# Nanobody variants against a beta-hydroxyacyl-ACP dehydratase

The target was beta-hydroxyacyl-ACP dehydratase from Betaproteobacteria: MPFETTWAVAPDHPAFAGHFPGAPILPGVVLLDTVLLWAETVTDSVAGQIGNAKFLSPVRPGDLLTLALVCATPGNARFDIGCGSRKVATGQLSLTPRVLP

The starting nanobody, numbered sequentially along its chain: QVQLQESGGGLVQAGDSLRLSCAASGRTSSIKMVGWFRQAPGKEREFVAGISFRPVLLHYADFVKGRFTISRDNVKNTVYLQMNSLKPEDTAVYYCAAGLRMGRPWLPEDYDYWGQGTQVTVSS

Predicted structure:
């Protein structure tokens, strides 16, 4: 089951401070943390570690990103992050549906 | 407590634009997401668009993609729904809702507070 969202990266996102003066770039860990949070939310799951992550291009203040998640097999998902036609990041993660007590 | 007040509805012609506002007051720092829903007479309430606040994630129902844009003014604690290219089938009462946790934006049960609604009527 596919999911998609648009992430409006705030021009004043605090992660740009010091990373790097004159050439602000969003750290890759912020991209991955955002994907994990989003994936857990929309699938109502607990996410495992991200595997096979690839960072293909930088993200700058004000970029409008597309996050896509495809759950092709039980417990496993592929994510893709893009900015228009430009690929930003890809990877895989495991998802375990929440068990209600 | 959070209070939500919608405004900006009205009677317009097909093809017109409107901007709805959802002004939040009270304990607004606790809000994590805002959604817009609509309900036409005799129909179930349906999701229109949603915005989370941190990170800023935007979700749209398939029927409004490309015509509507959701946005937020942090200073005014106000969320907007810009509605372009309006059609008679967009006629409905539009409600904003606020969630204290980041949830699934299309699910009404994931929201904690609701406004009273604003009427949008689009004539052909």

All structures and binding effects here were predicted by computation, and none was measured.

## L57F + G103I

Carrying L57F + G103I, the modelled complex appeared more stable than the starting one. In the nanobody's CDR2, L57 had rested against target W7 and W38; the larger phenylalanine also reached T5, T34 and L67, spanning strand and helix. In CDR3, residue 103 only grazed target T41 before and after. Binder L58 and H59 lost hydrogen bonds to target T5 and W38, respectively, and M102 left target L37. Better filling of an aromatic patch is a plausible explanation, though neither mutation was tested alone. This variant became the template.

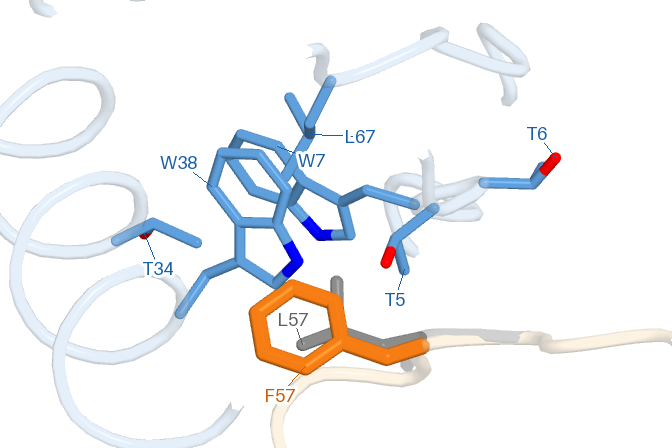
L57F, with the old side chain gray, the new one orange, and target residues including W7, T34 and W38 blue. Only one of the repeated predictions is pictured each time, with dashes for its possible hydrogen bonds; the description keeps to bonds found in a majority of the models.

## H59N

My read on H59N was a probable gain in predicted affinity. In CDR2, asparagine gave up histidine's packing on target T5, kept the hydrogen bond to it, and added another to the E4 backbone. Binder L58 recovered its bond to T5, while R104 lost its packing and salt bridge with target D44. A compact polar group may suit this strand better than a ring. N59 joined the template.

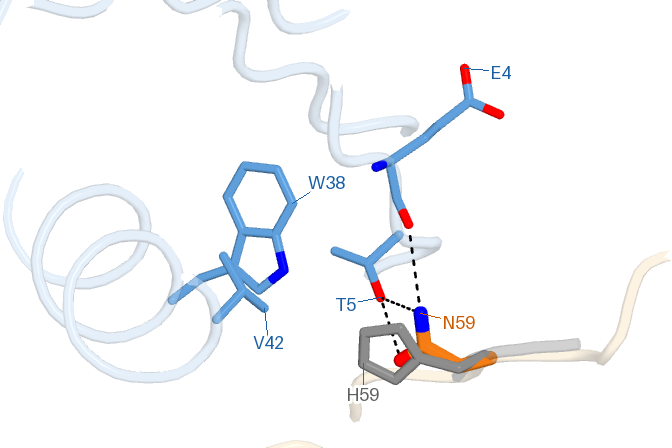
H59N beside target E4 and T5.

## W106Y

Predicted binding under W106Y was preserved. The CDR3 tryptophan had packed against target F3 and V42, whereas the smaller tyrosine only brushed them, so close packing here seemed dispensable. The template kept W106.

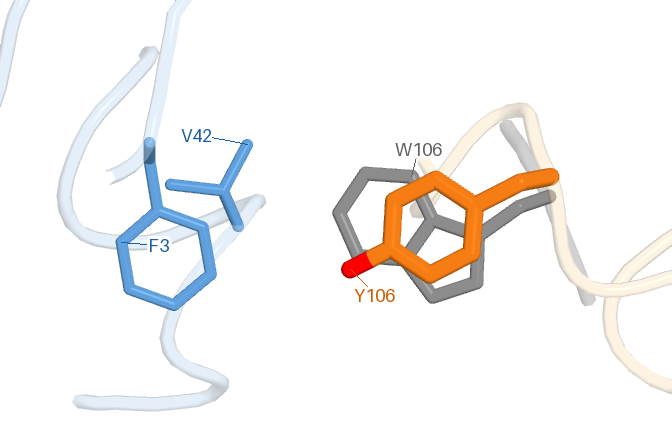
W106Y beside target F3 and V42.

## L58R

The L58R variant probably bound worse, according to the prediction. Arginine retained this CDR2 position's backbone hydrogen bonds to target T5 and T6 but lost leucine's packing on T6. Binder M102 regained target L37, which apparently did not compensate. L58 stayed.

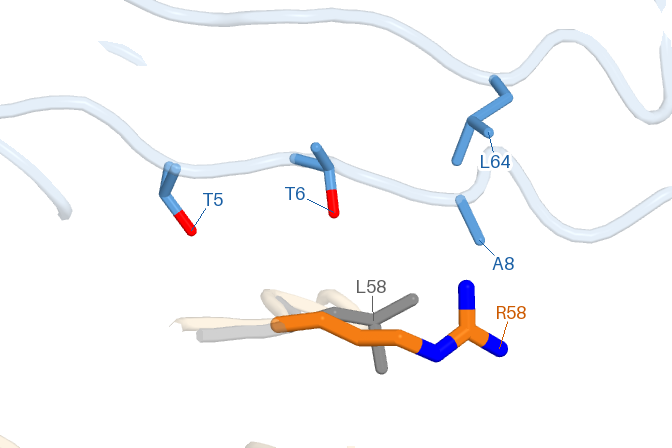
L58R near target T5, T6 and A8.

## L58S

With L58S, the modelled complex appeared less stable than the template's. Again the backbone bonds survived while packing on target T6 disappeared. Serine was presumably too short to cover the threonine, and it was not adopted.

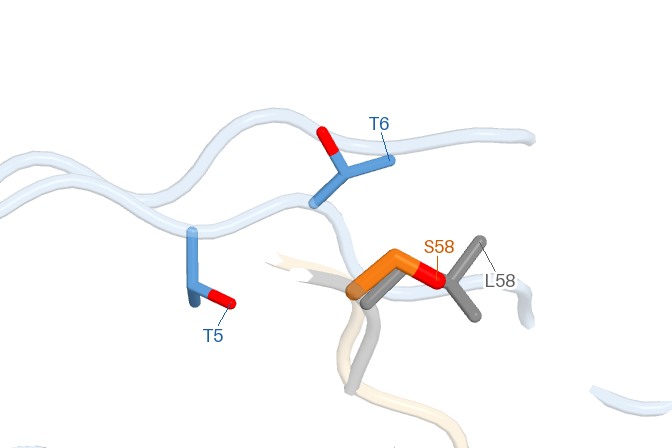
L58S beside target T5 and T6.

## V56P

I read V56P as a likely large loss in predicted affinity. Valine in CDR2 had packed on target A8 and bonded to it backbone to backbone. Proline kept both contacts and added packing on W7, so the contacts did not explain the drop. Its ring may have strained the strand pairing. V56 remained.

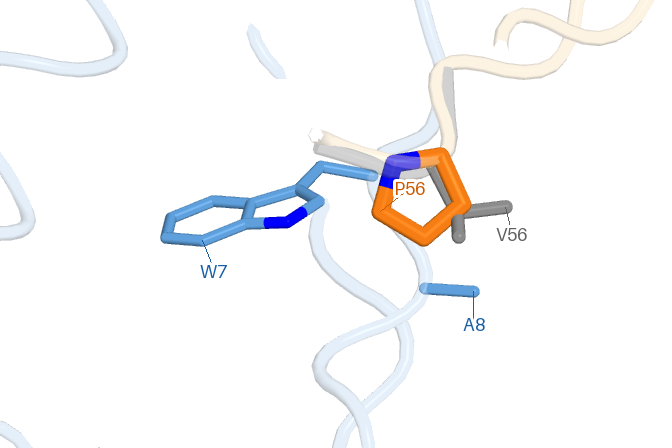
V56P beside target W7 and A8.

## R104G

Computed binding under R104G was impaired. The CDR3 arginine had packed on V42 of the target helix, while glycine hardly reached T41 or V42. Binder W106 also came away from target F3 and V42, although M102 regained L37. The long side chain may have helped seat the loop, and the template kept it.

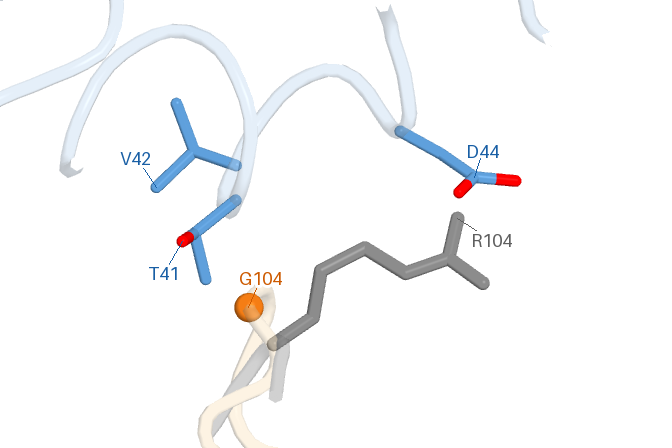
R104G near target T41, V42 and D44.

## N59D

The N59D variant was predicted to bind better. Aspartate kept the hydrogen bond to target T5 and lost the one to the E4 backbone. A carboxylate might accept a stronger bond from the threonine, but the contacts alone did not account for the gain. D59 was carried forward.

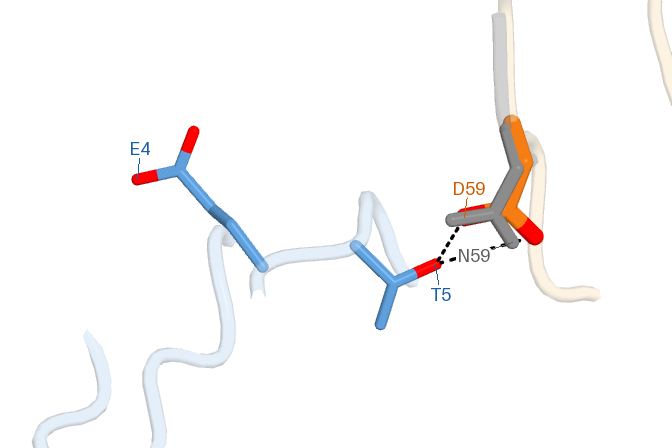
N59D beside target E4 and T5.

## R104A

Carrying R104A, the complex appeared far less stable in the prediction, and the nanobody could not be reliably placed. Alanine was probably too short to replace arginine's packing on target V42. The template was unchanged.

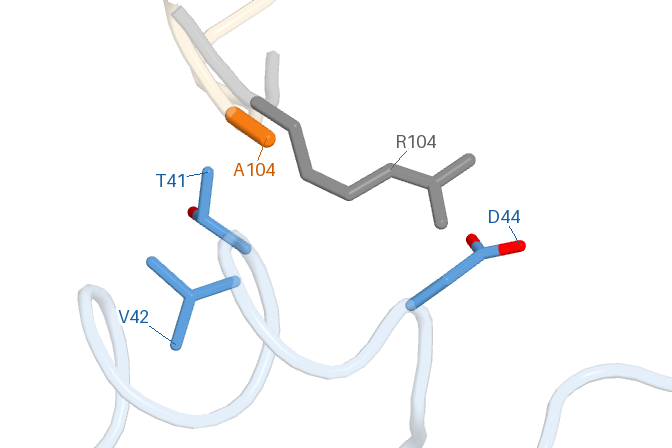
R104A laid onto the earlier design's pose, near target T41, V42 and D44.

## R104G

My reading of R104G, now alongside D59, was a large predicted loss of affinity. This time no dependable binding mode emerged. As with alanine, removing the side chain that lay against target V42 seemed costly, so R104 stayed.

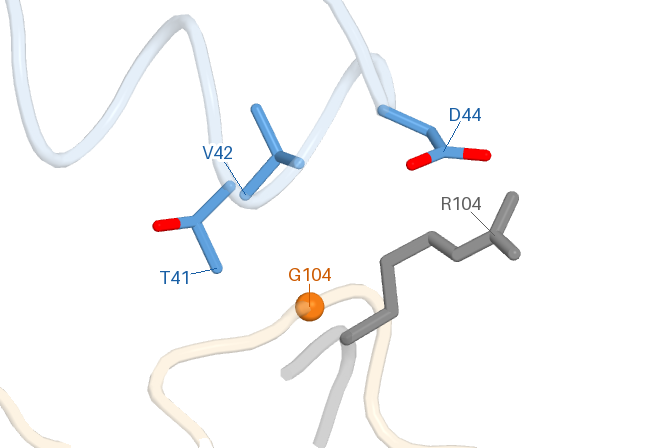
R104G laid onto the earlier design's pose, near target T41, V42 and D44.

## P55T + L58I

Predicted binding under P55T + L58I was severely impaired, leaving no trustworthy pose. In the template's CDR2, P55 had nestled against target W7, T34 and L37, and L58 against T6. Threonine brought a hydroxyl to a largely nonpolar site, and isoleucine moved the branch closer to the backbone. Either could have been responsible, and neither was kept.

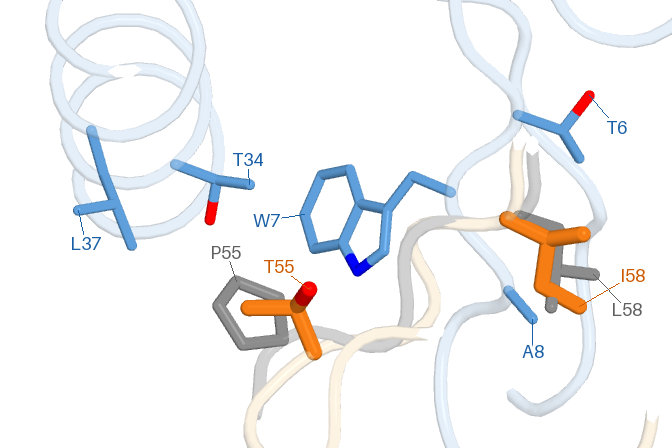
P55T + L58I laid onto the earlier design's pose, near target T6, W7, T34 and L37.

## L58Y

The L58Y variant was expected to bind much worse. Tyrosine kept the backbone bonds and packed on target A8 as well as T6, so lost contacts were not the explanation. I suspect the site favored leucine's particular size and shape over contact as such. L58 was retained.

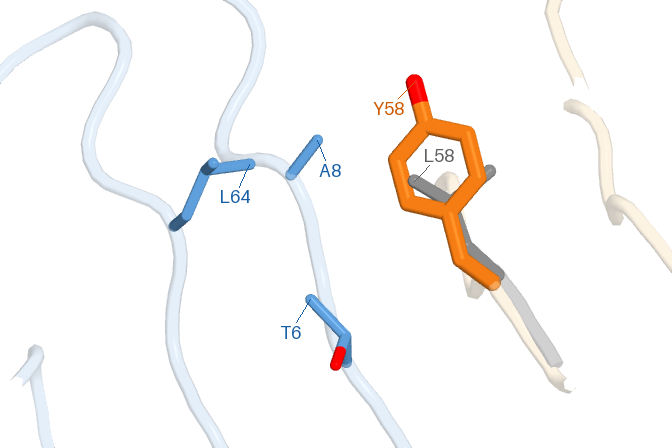
L58Y near target T6, A8 and L64.

## P55T + M102K

With P55T + M102K, the computed complex looked far less stable and had no reliable pose. M102 in CDR3 had only skimmed target T41, whereas P55 had packed on W7, T34 and L37. That made losing proline the likelier cause, though the new charge could have contributed. Both mutations were dropped.

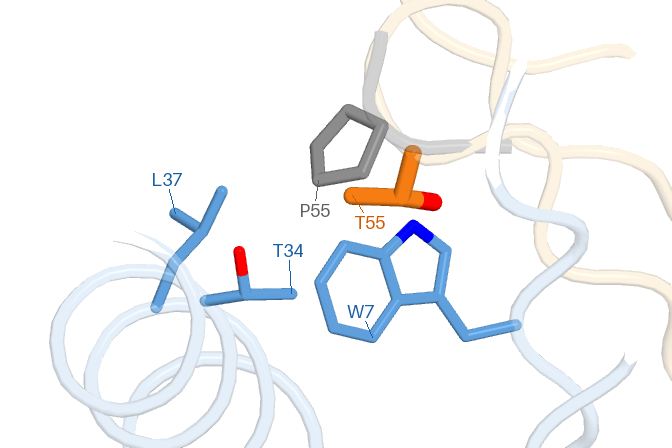
P55T laid onto the earlier design's pose, near target W7, T34 and L37.

## D59H + W106Y

My read on D59H + W106Y was a probable loss in predicted affinity. Histidine kept the bond to target T5 and packed on F3 and T5, while tyrosine held F3 and exchanged V42 for M1. Binder F57, Y60 and D62 gained contacts with target L67, E4 and P2, respectively. However, binder P55 left W7, L58 lost its bond to T5, and R104 left V42. Since W106Y alone had been about neutral on an earlier template, histidine was the stronger suspect. The template stood.

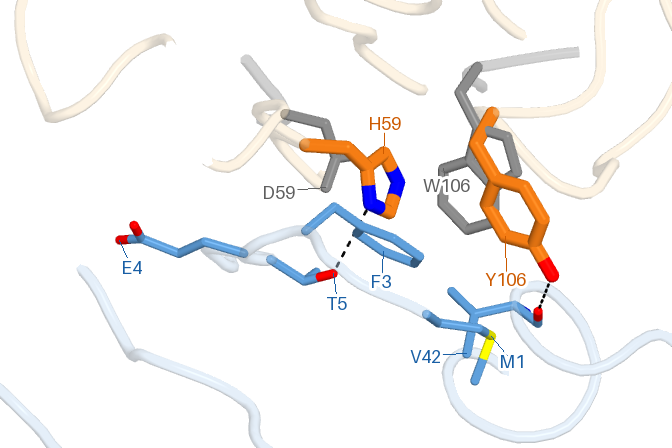
D59H + W106Y near target M1, F3, T5 and V42.

## L58R

Modelled binding under L58R, this time with D59 present, was badly impaired, and no convincing pose was found. A long, charged side chain again seemed a poor substitute for leucine against target T6. It was not kept.

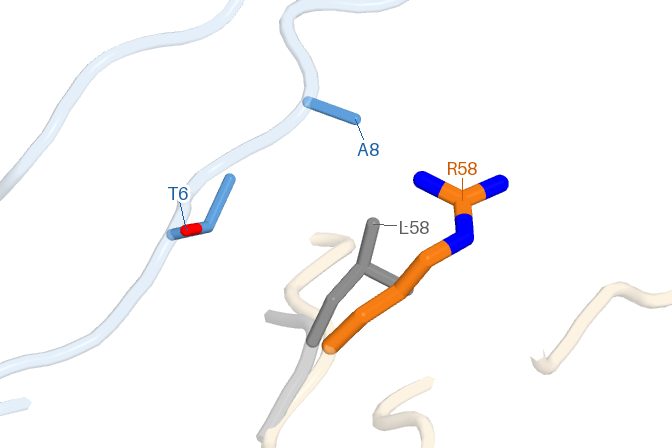
L58R laid onto the earlier design's pose, near target T6 and A8.

## P55L + D59E

The P55L + D59E variant was predicted to bind far worse, with its placement uncertain. Leucine removed the ring that had fitted against target W7, T34 and L37, and glutamate lengthened the side chain that had bonded to T5. This variant could not separate the two effects, and neither mutation was adopted.

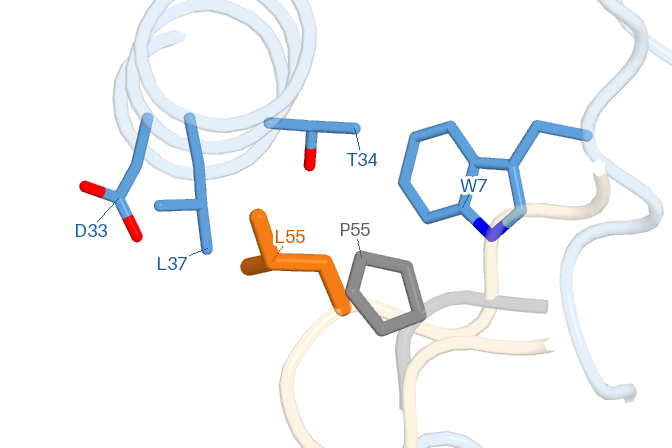
P55L near target W7, T34 and L37.

## F57G

Carrying F57G, the modelled complex appeared much less stable and lacked a credible pose. Glycine removed the ring that had contacted target T5, W7, T34 and W38, probably hollowing out the middle of the interface and loosening CDR2. F57 stayed.

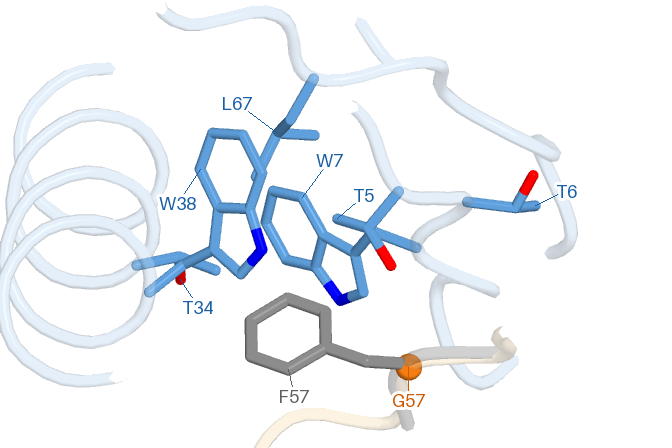
F57G laid onto the earlier design's pose, near target T5, W7, T34 and W38.

## V56T + L58T

I read V56T + L58T as a steep loss in predicted affinity. T56 reproduced valine's contacts with target A8, and T58 kept the backbone bonds but no longer packed on T6. That echoed L58S, although the added polarity at 56 may also have mattered. Neither was carried forward.

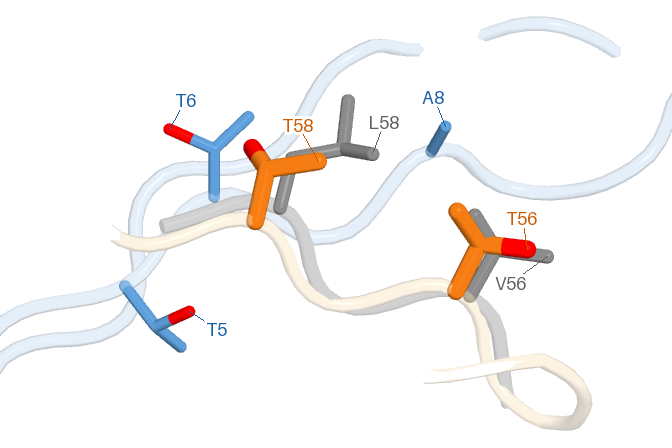
V56T + L58T beside target T5, T6 and A8.

## P55L

Predicted binding under P55L alone was greatly impaired, with no reliable pose. This mutation was therefore enough to account for the P55L + D59E result. Leucine is nonpolar too, so proline's compact shape against target W7, T34 and L37, or its hold on the loop's conformation, probably mattered. P55 remained.

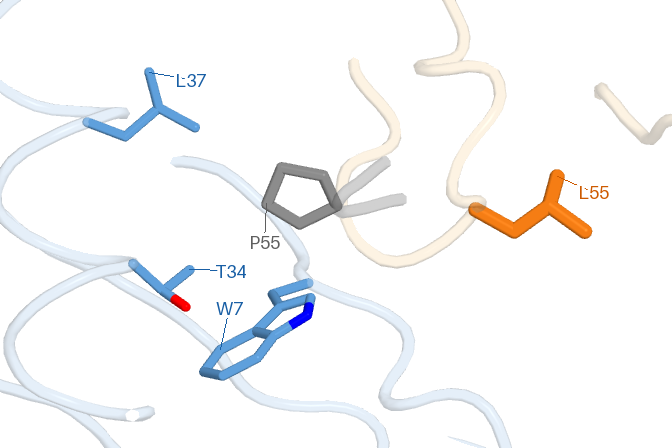
P55L laid onto the earlier design's pose, near target W7, T34 and L37.

## What this target wants from a binder

The best design carried L57F + H59D + G103I: QVQLQESGGGLVQAGDSLRLSCAASGRTSSIKMVGWFRQAPGKEREFVAGISFRPVFLDYADFVKGRFTISRDNVKNTVYLQMNSLKPEDTAVYYCAAGLRMIRPWLPEDYDYWGQGTQVTVSS

It was predicted to bind far better than the starting nanobody, and its interface was modelled with confidence.

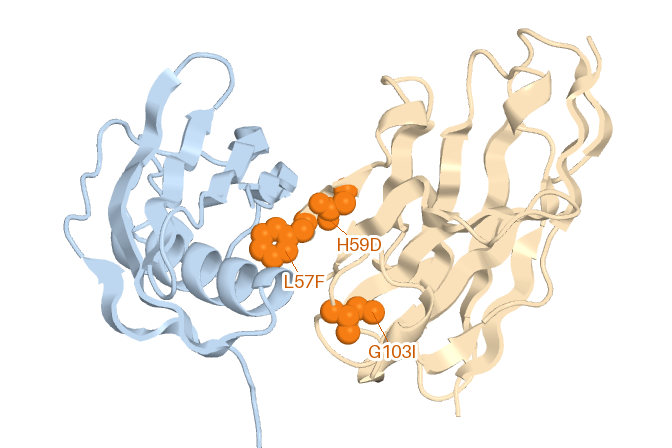
The whole final complex, with the target pale blue, the binder pale orange, and side chains that differ from the start as orange spheres.

The predictions favored a CDR2 that paired its backbone with the target strand from T5 to A8 while packing against the neighboring helix. They favored proline at binder position 55 against W7, T34 and L37, valine at 56 against A8, a phenylalanine ring at 57 against W7 and W38, and leucine at 58 over T6. Position 59 did best with a short polar side chain bonded to T5, with aspartate ahead of asparagine and asparagine ahead of histidine.

In CDR3, they favored the long arginine at 104 against target V42. Position 106, beside target F3, accepted tryptophan or tyrosine in the one direct comparison, and the contribution of I103 was never isolated.

The predictions argued against replacing binder P55, putting proline at 56, stripping the side chain from 57 or 104, or making 58 polar, charged or aromatic. Extra contacts were no guarantee of better predicted binding, and intact backbone hydrogen bonds did not make up for an unsuitable side chain.